Designing a nanobody against bacterial dihydrofolate reductase

This site on bacterial dihydrofolate reductase poses a mixed chemical problem: aliphatic and aromatic side chains lie among polar loops and charged groups, so a binder must cover nonpolar surface without stranding hydrogen-bonding partners.

Target sequence: MTDLRVSALVAMDENRIIGSNNQLPWHIPEDLKRFKELTTGHTVVMGRKTYESIPGKVRPLPNRKNVVVSRTPESLDVPAGVDAISSVKEWLDSCREGTVVLPSPEIWIIGGAQIYEETKSLWDELYLTVVHSTHQGDVYFPRFEDSFELVSQEDRPGYSFMRYKRL

Starting nanobody: QVKLQQSGGGLVQPGGSLRLSCAASESVRLSSAMGWYRQAPGNQRELVATITYGGTINYADSVKGRFTISRDNAKNTVYLQMNNLEPGDTAVYYCNLEQLYSSFVSLDYWGQGTQVTVSS

Every complex described here is a computed model, and every outcome is a prediction rather than a measurement. Numbering is sequential along each chain and follows no antibody scheme. Each step makes replacements in the incumbent, the best binder so far, within its CDR1 loop (here positions 30–33) or CDR3 loop (98–107).

1. Problem: Binder Ser103 touches target Leu24, while Phe104 nestles among target Phe35, Thr50, Ile54, Leu61 and Ile110. What does S103E/F104S do? Solution: Predicted affinity decreases sharply, and no reliable pose emerges. Losing a hydrophobic anchor, adding a charge nearby, or both could be responsible.

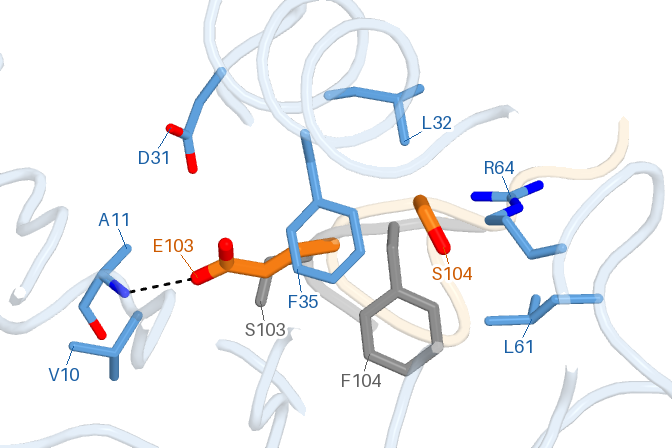
S103E/F104S near target Asp31, Leu32 and Phe35, with old side chains gray, new ones orange and target residues blue. Dashes in these pictures mark polar contacts in a single prediction; the discussion ignores those that don't recur across predictions.

2. Problem: Binder Tyr101 rests against target Pro55. How does Y101S fare? Solution: There is a large decrease in predicted affinity, and the binder's placement becomes uncertain. Aromatic rings stack well on proline, a contact serine probably cannot replace.

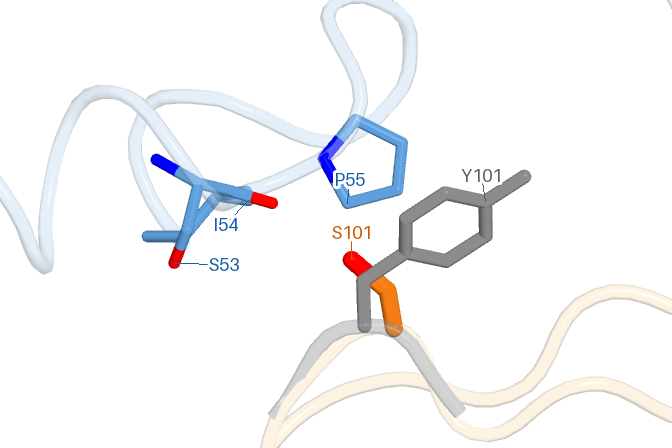
Y101S beside target Ser53, Ile54 and Pro55.

3. Problem: Binder Leu30 touches target Pro25 and makes a backbone hydrogen bond to target Gln23, while Ser106 grazes target Leu32. What follows from L30T/S106Y? Solution: Predicted affinity decreases greatly, leaving no dependable pose. Threonine may cover less surface, or tyrosine may crowd the interface.

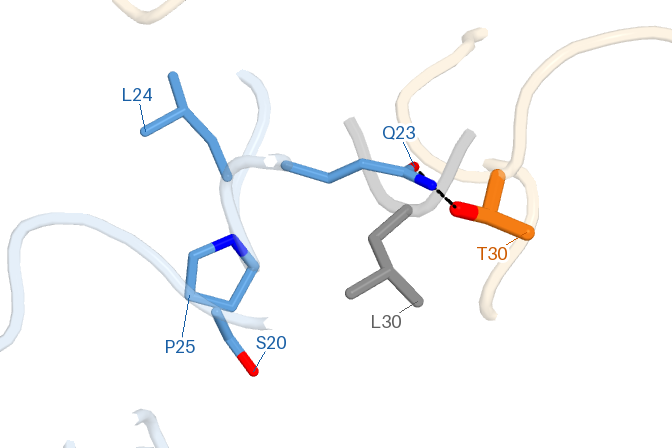
L30T near target Gln23, Leu24 and Pro25.

4. Problem: Binder Ser106 has only that glancing contact with target Leu32. What about S106I? Solution: Predicted affinity decreases, and the pose is uncertain. Despite its hydrophobic neighbor, this position may prefer a small or polar residue.

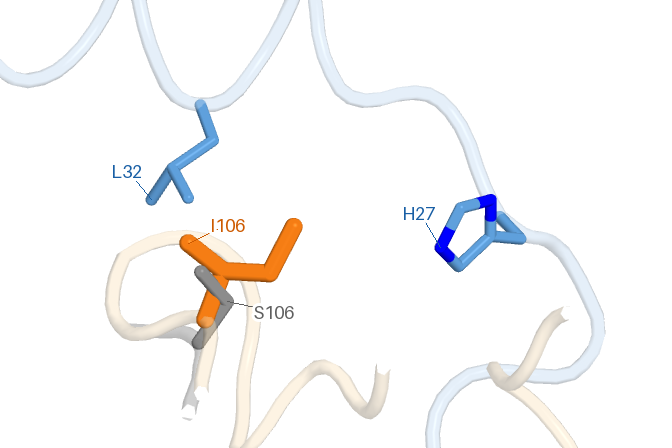
S106I near target His27 and Leu32.

5. Problem: Binder Ser31 lies against target Leu24, and Ser106 skims target Leu32. What does S31I/S106I do? Solution: Predicted affinity decreases steeply, with no trustworthy pose. The loss exceeds that of S106I alone, suggesting that a branched side chain fits poorly at 31.

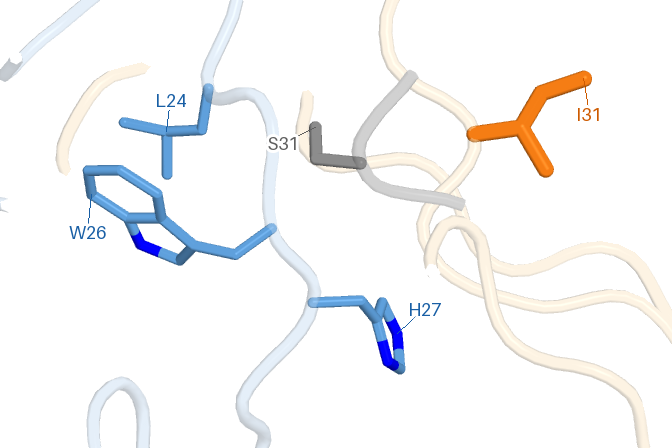
S31I, laid onto the earlier design's pose, near target Leu24, Trp26 and His27.

6. Problem: Binder Glu98 hydrogen-bonds to target His27, and Phe104 occupies the hydrophobic pocket around target Phe35. How does E98D/F104L fare? Solution: Predicted affinity increases, and this variant displaces the starting design as incumbent. Asp98 keeps the hydrogen bond. Leu104 retains target Phe35, Ile54 and Ile110, while binder Val105 shifts from target Ile54 to Val58. Smaller residues of similar chemistry may seat the loop better, though neither replacement can be credited alone.

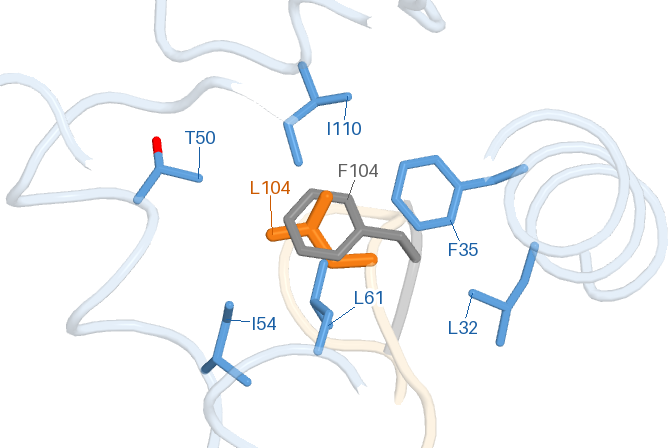
F104L among target Phe35, Ile54, Leu61 and Ile110.

7. Problem: Binder Tyr101 still leans on target Pro55. What happens with Y101L? Solution: Predicted affinity decreases markedly, and the binder cannot be placed reliably. Since serine and leucine both lose, the position probably needs tyrosine's ring or hydroxyl, beyond simple hydrophobicity.

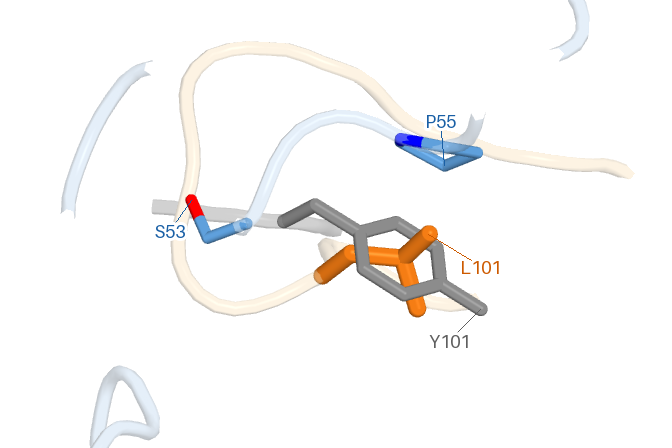
Y101L beside target Ser53 and Pro55.

8. Problem: Binder Leu100 contacts target His27. What does L100F do? Solution: Predicted affinity increases, giving a new incumbent. Phe100 keeps that contact and reaches target Ile28, Pro29 and Leu32, while binder Ser31 gains a hydrogen bond to the backbone of target Trp26. The broad ring likely buries more of this largely nonpolar patch.

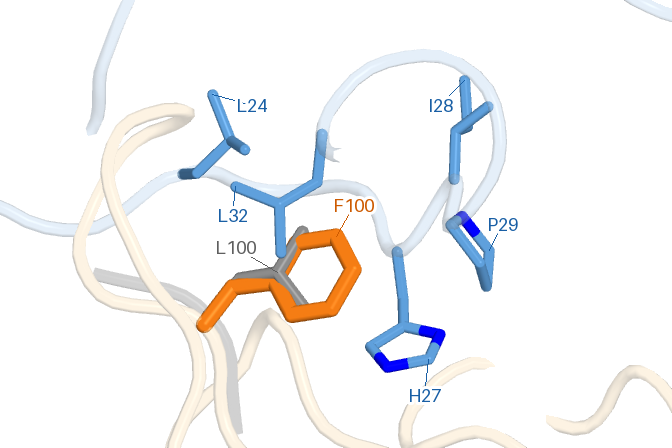
L100F among target His27, Ile28, Pro29 and Leu32.

9. Problem: Binder Leu104 now touches target Phe35, Ile54, Leu61 and Ile110, and Leu107 meets target Pro55, Lys57 and Val58. What follows from L104H/L107A? Solution: A large decrease in predicted affinity comes with an unresolved pose. Histidine brings polarity into a greasy pocket and alanine removes packing surface, so either could be costly.

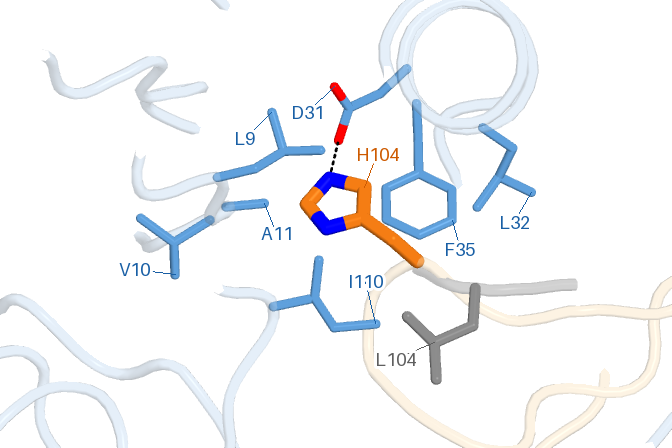
L104H near target Asp31, Phe35 and Ile110.

10. Problem: Binder Ser102 brushes target Leu24 and Ser53. How does S102P fare? Solution: Predicted affinity decreases sharply, and no clear pose remains. Such light contacts hardly explain the loss; proline may force an unsuitable backbone shape here.

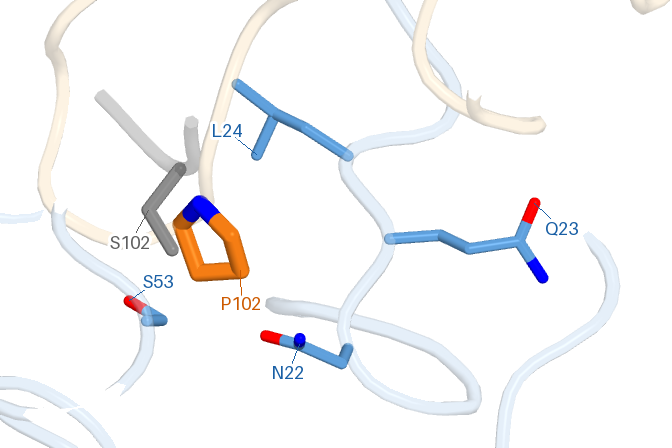
S102P near target Gln23, Leu24 and Ser53.

11. Problem: Binder Ser31 touches target Leu24, pairs with it through a backbone hydrogen bond, and also bonds to the backbone of target Trp26. What does S31N do? Solution: Predicted affinity decreases. Asn31 keeps both Leu24 interactions but loses the Trp26 bond, perhaps because its longer side chain fits awkwardly.

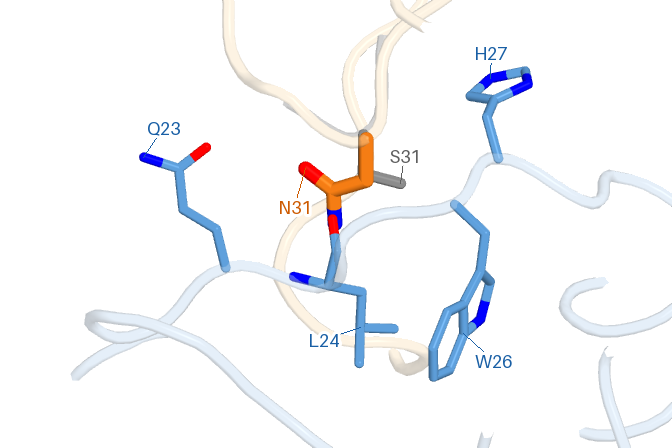
S31N beside target Leu24 and Trp26.

12. Problem: Binder Ser31 engages target Leu24 and Trp26, whereas Ser102 only skims target Leu24 and Ser53. What about S31G/S102L? Solution: Predicted affinity increases, and both replacements enter the incumbent. Gly31 retains just the backbone bond to Leu24, and Leu102 settles against target Gln23. New packing or extra backbone freedom may outweigh the lost contacts, but the contributions cannot be separated.

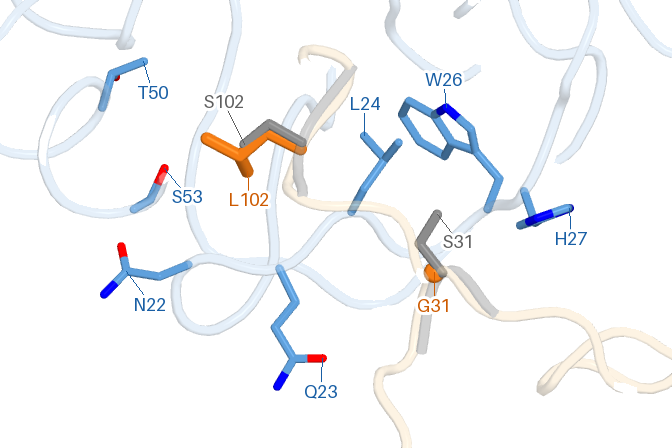
S31G/S102L near target Gln23, Leu24, Trp26 and Ser53.

13. Problem: Binder Gly31 shares a backbone hydrogen bond with target Leu24. What happens with G31Y? Solution: Predicted affinity decreases greatly, without a credible pose. Together with the isoleucine and asparagine results, this suggests that the closely paired backbones leave little room for a side chain.

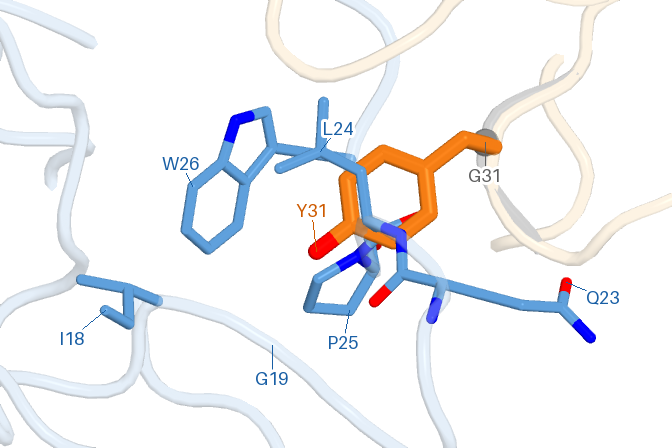
G31Y, laid onto the earlier design's pose, near target Leu24, Pro25 and Trp26.

14. Problem: Binder Leu104 currently contacts target Phe35 and Ile54. What does L104I do? Solution: Predicted affinity is essentially unchanged, so the incumbent keeps leucine. Ile104 touches the same pair, and binder Ser103 gains a hydrogen bond to target Asp31 without evident benefit. The pocket seems to accept either isomer.

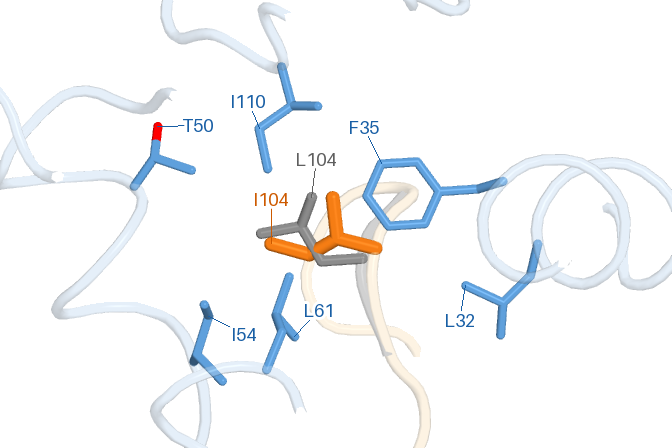
L104I near target Phe35 and Ile54.

15. Problem: Binder Leu30 touches target Gln23 and makes a backbone hydrogen bond to it, while Tyr101 meets target Pro55. How does L30Y/Y101Q fare? Solution: The decrease in predicted affinity is large, and the pose is unreliable. Losing Tyr101 could suffice, judging by steps 2 and 7, so the effect of Tyr30 is unknown.

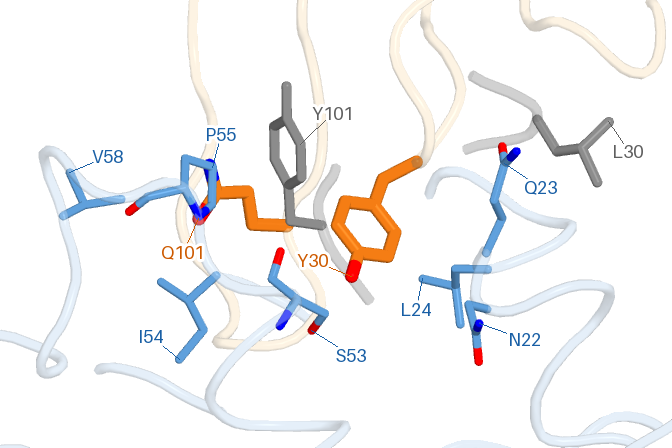
L30Y/Y101Q, laid onto the earlier design's pose, near target Gln23 and Pro55.

16. Problem: Binder Ala33 sits against target His27. What follows from A33Y? Solution: Predicted affinity decreases steeply. Tyr33 still touches His27, so the contacts do not explain the loss. Its ring might crowd binder Asp98 and Phe100, which share that histidine.

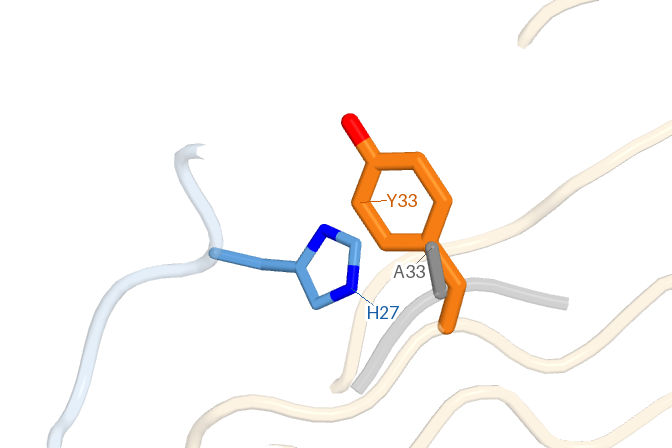
A33Y beside target His27.

17. Problem: Binder Ser103 makes only faint contact with target Ala11, Leu24, Asp31, Leu32 and Phe35. What does S103P do? Solution: Predicted affinity increases, and the variant becomes the incumbent. Pro103 fits against target Phe35, Thr50, Ile54 and Ile110. Binder Leu104 trades target Ile54 for Asp31, and Leu102 adds target Asn22 and Leu24. Proline plausibly fills the pocket with nonpolar surface while stiffening the loop in a useful shape.

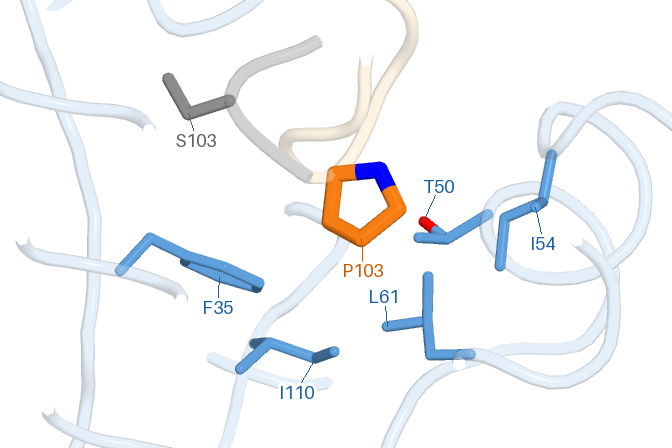
S103P, with the old binder laid onto the new pose, among target Phe35, Thr50, Ile54 and Ile110.

The best design overall carries S31G/E98D/L100F/S102L/S103P/F104L. It shows a large increase in predicted affinity over the start, and its interface is modeled with confidence.

Final sequence: QVKLQQSGGGLVQPGGSLRLSCAASESVRLGSAMGWYRQAPGNQRELVATITYGGTINYADSVKGRFTISRDNAKNTVYLQMNNLEPGDTAVYYCNLDQFYLPLVSLDYWGQGTQVTVSS

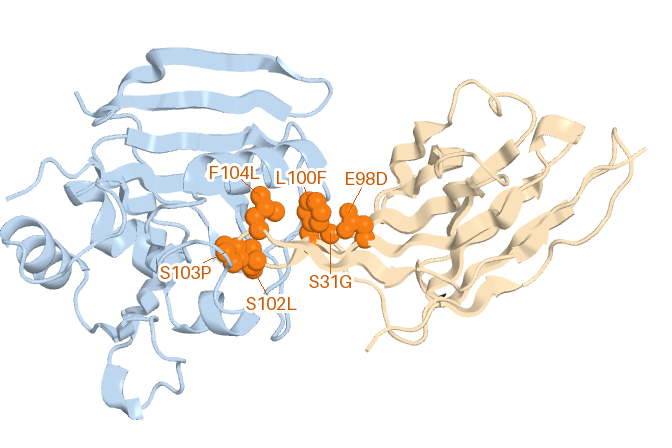
The whole final complex, with the target pale blue, the binder pale orange and side chains that differ from the start as orange spheres.

Against this target, the predictions favor a largely hydrophobic CDR3. Binder Pro103 and an aliphatic residue at 104, leucine or probably isoleucine, occupy the pocket around target Phe35. Aromatic rings suit two other positions, with Phe100 spanning the target patch from His27 to Leu32 and Tyr101 covering target Pro55. Binder Leu102 lies along target Asn22 to Leu24, Val105 and Leu107 meet target Val58, and Asp98 supplies a hydrogen bond to target His27.

In CDR1, the predictions favor a close approach: binder residues 29–31 hydrogen-bond to the target's Asn22 to Leu24 loop, with small residues at binder positions 31 and 33. They disfavor bulk at 31, 33 and 106, loss of Tyr101, and proline at 102. Charged or polar replacements at 103 and 104, and trimming Leu107, also look unfavorable, although that evidence comes only from paired changes.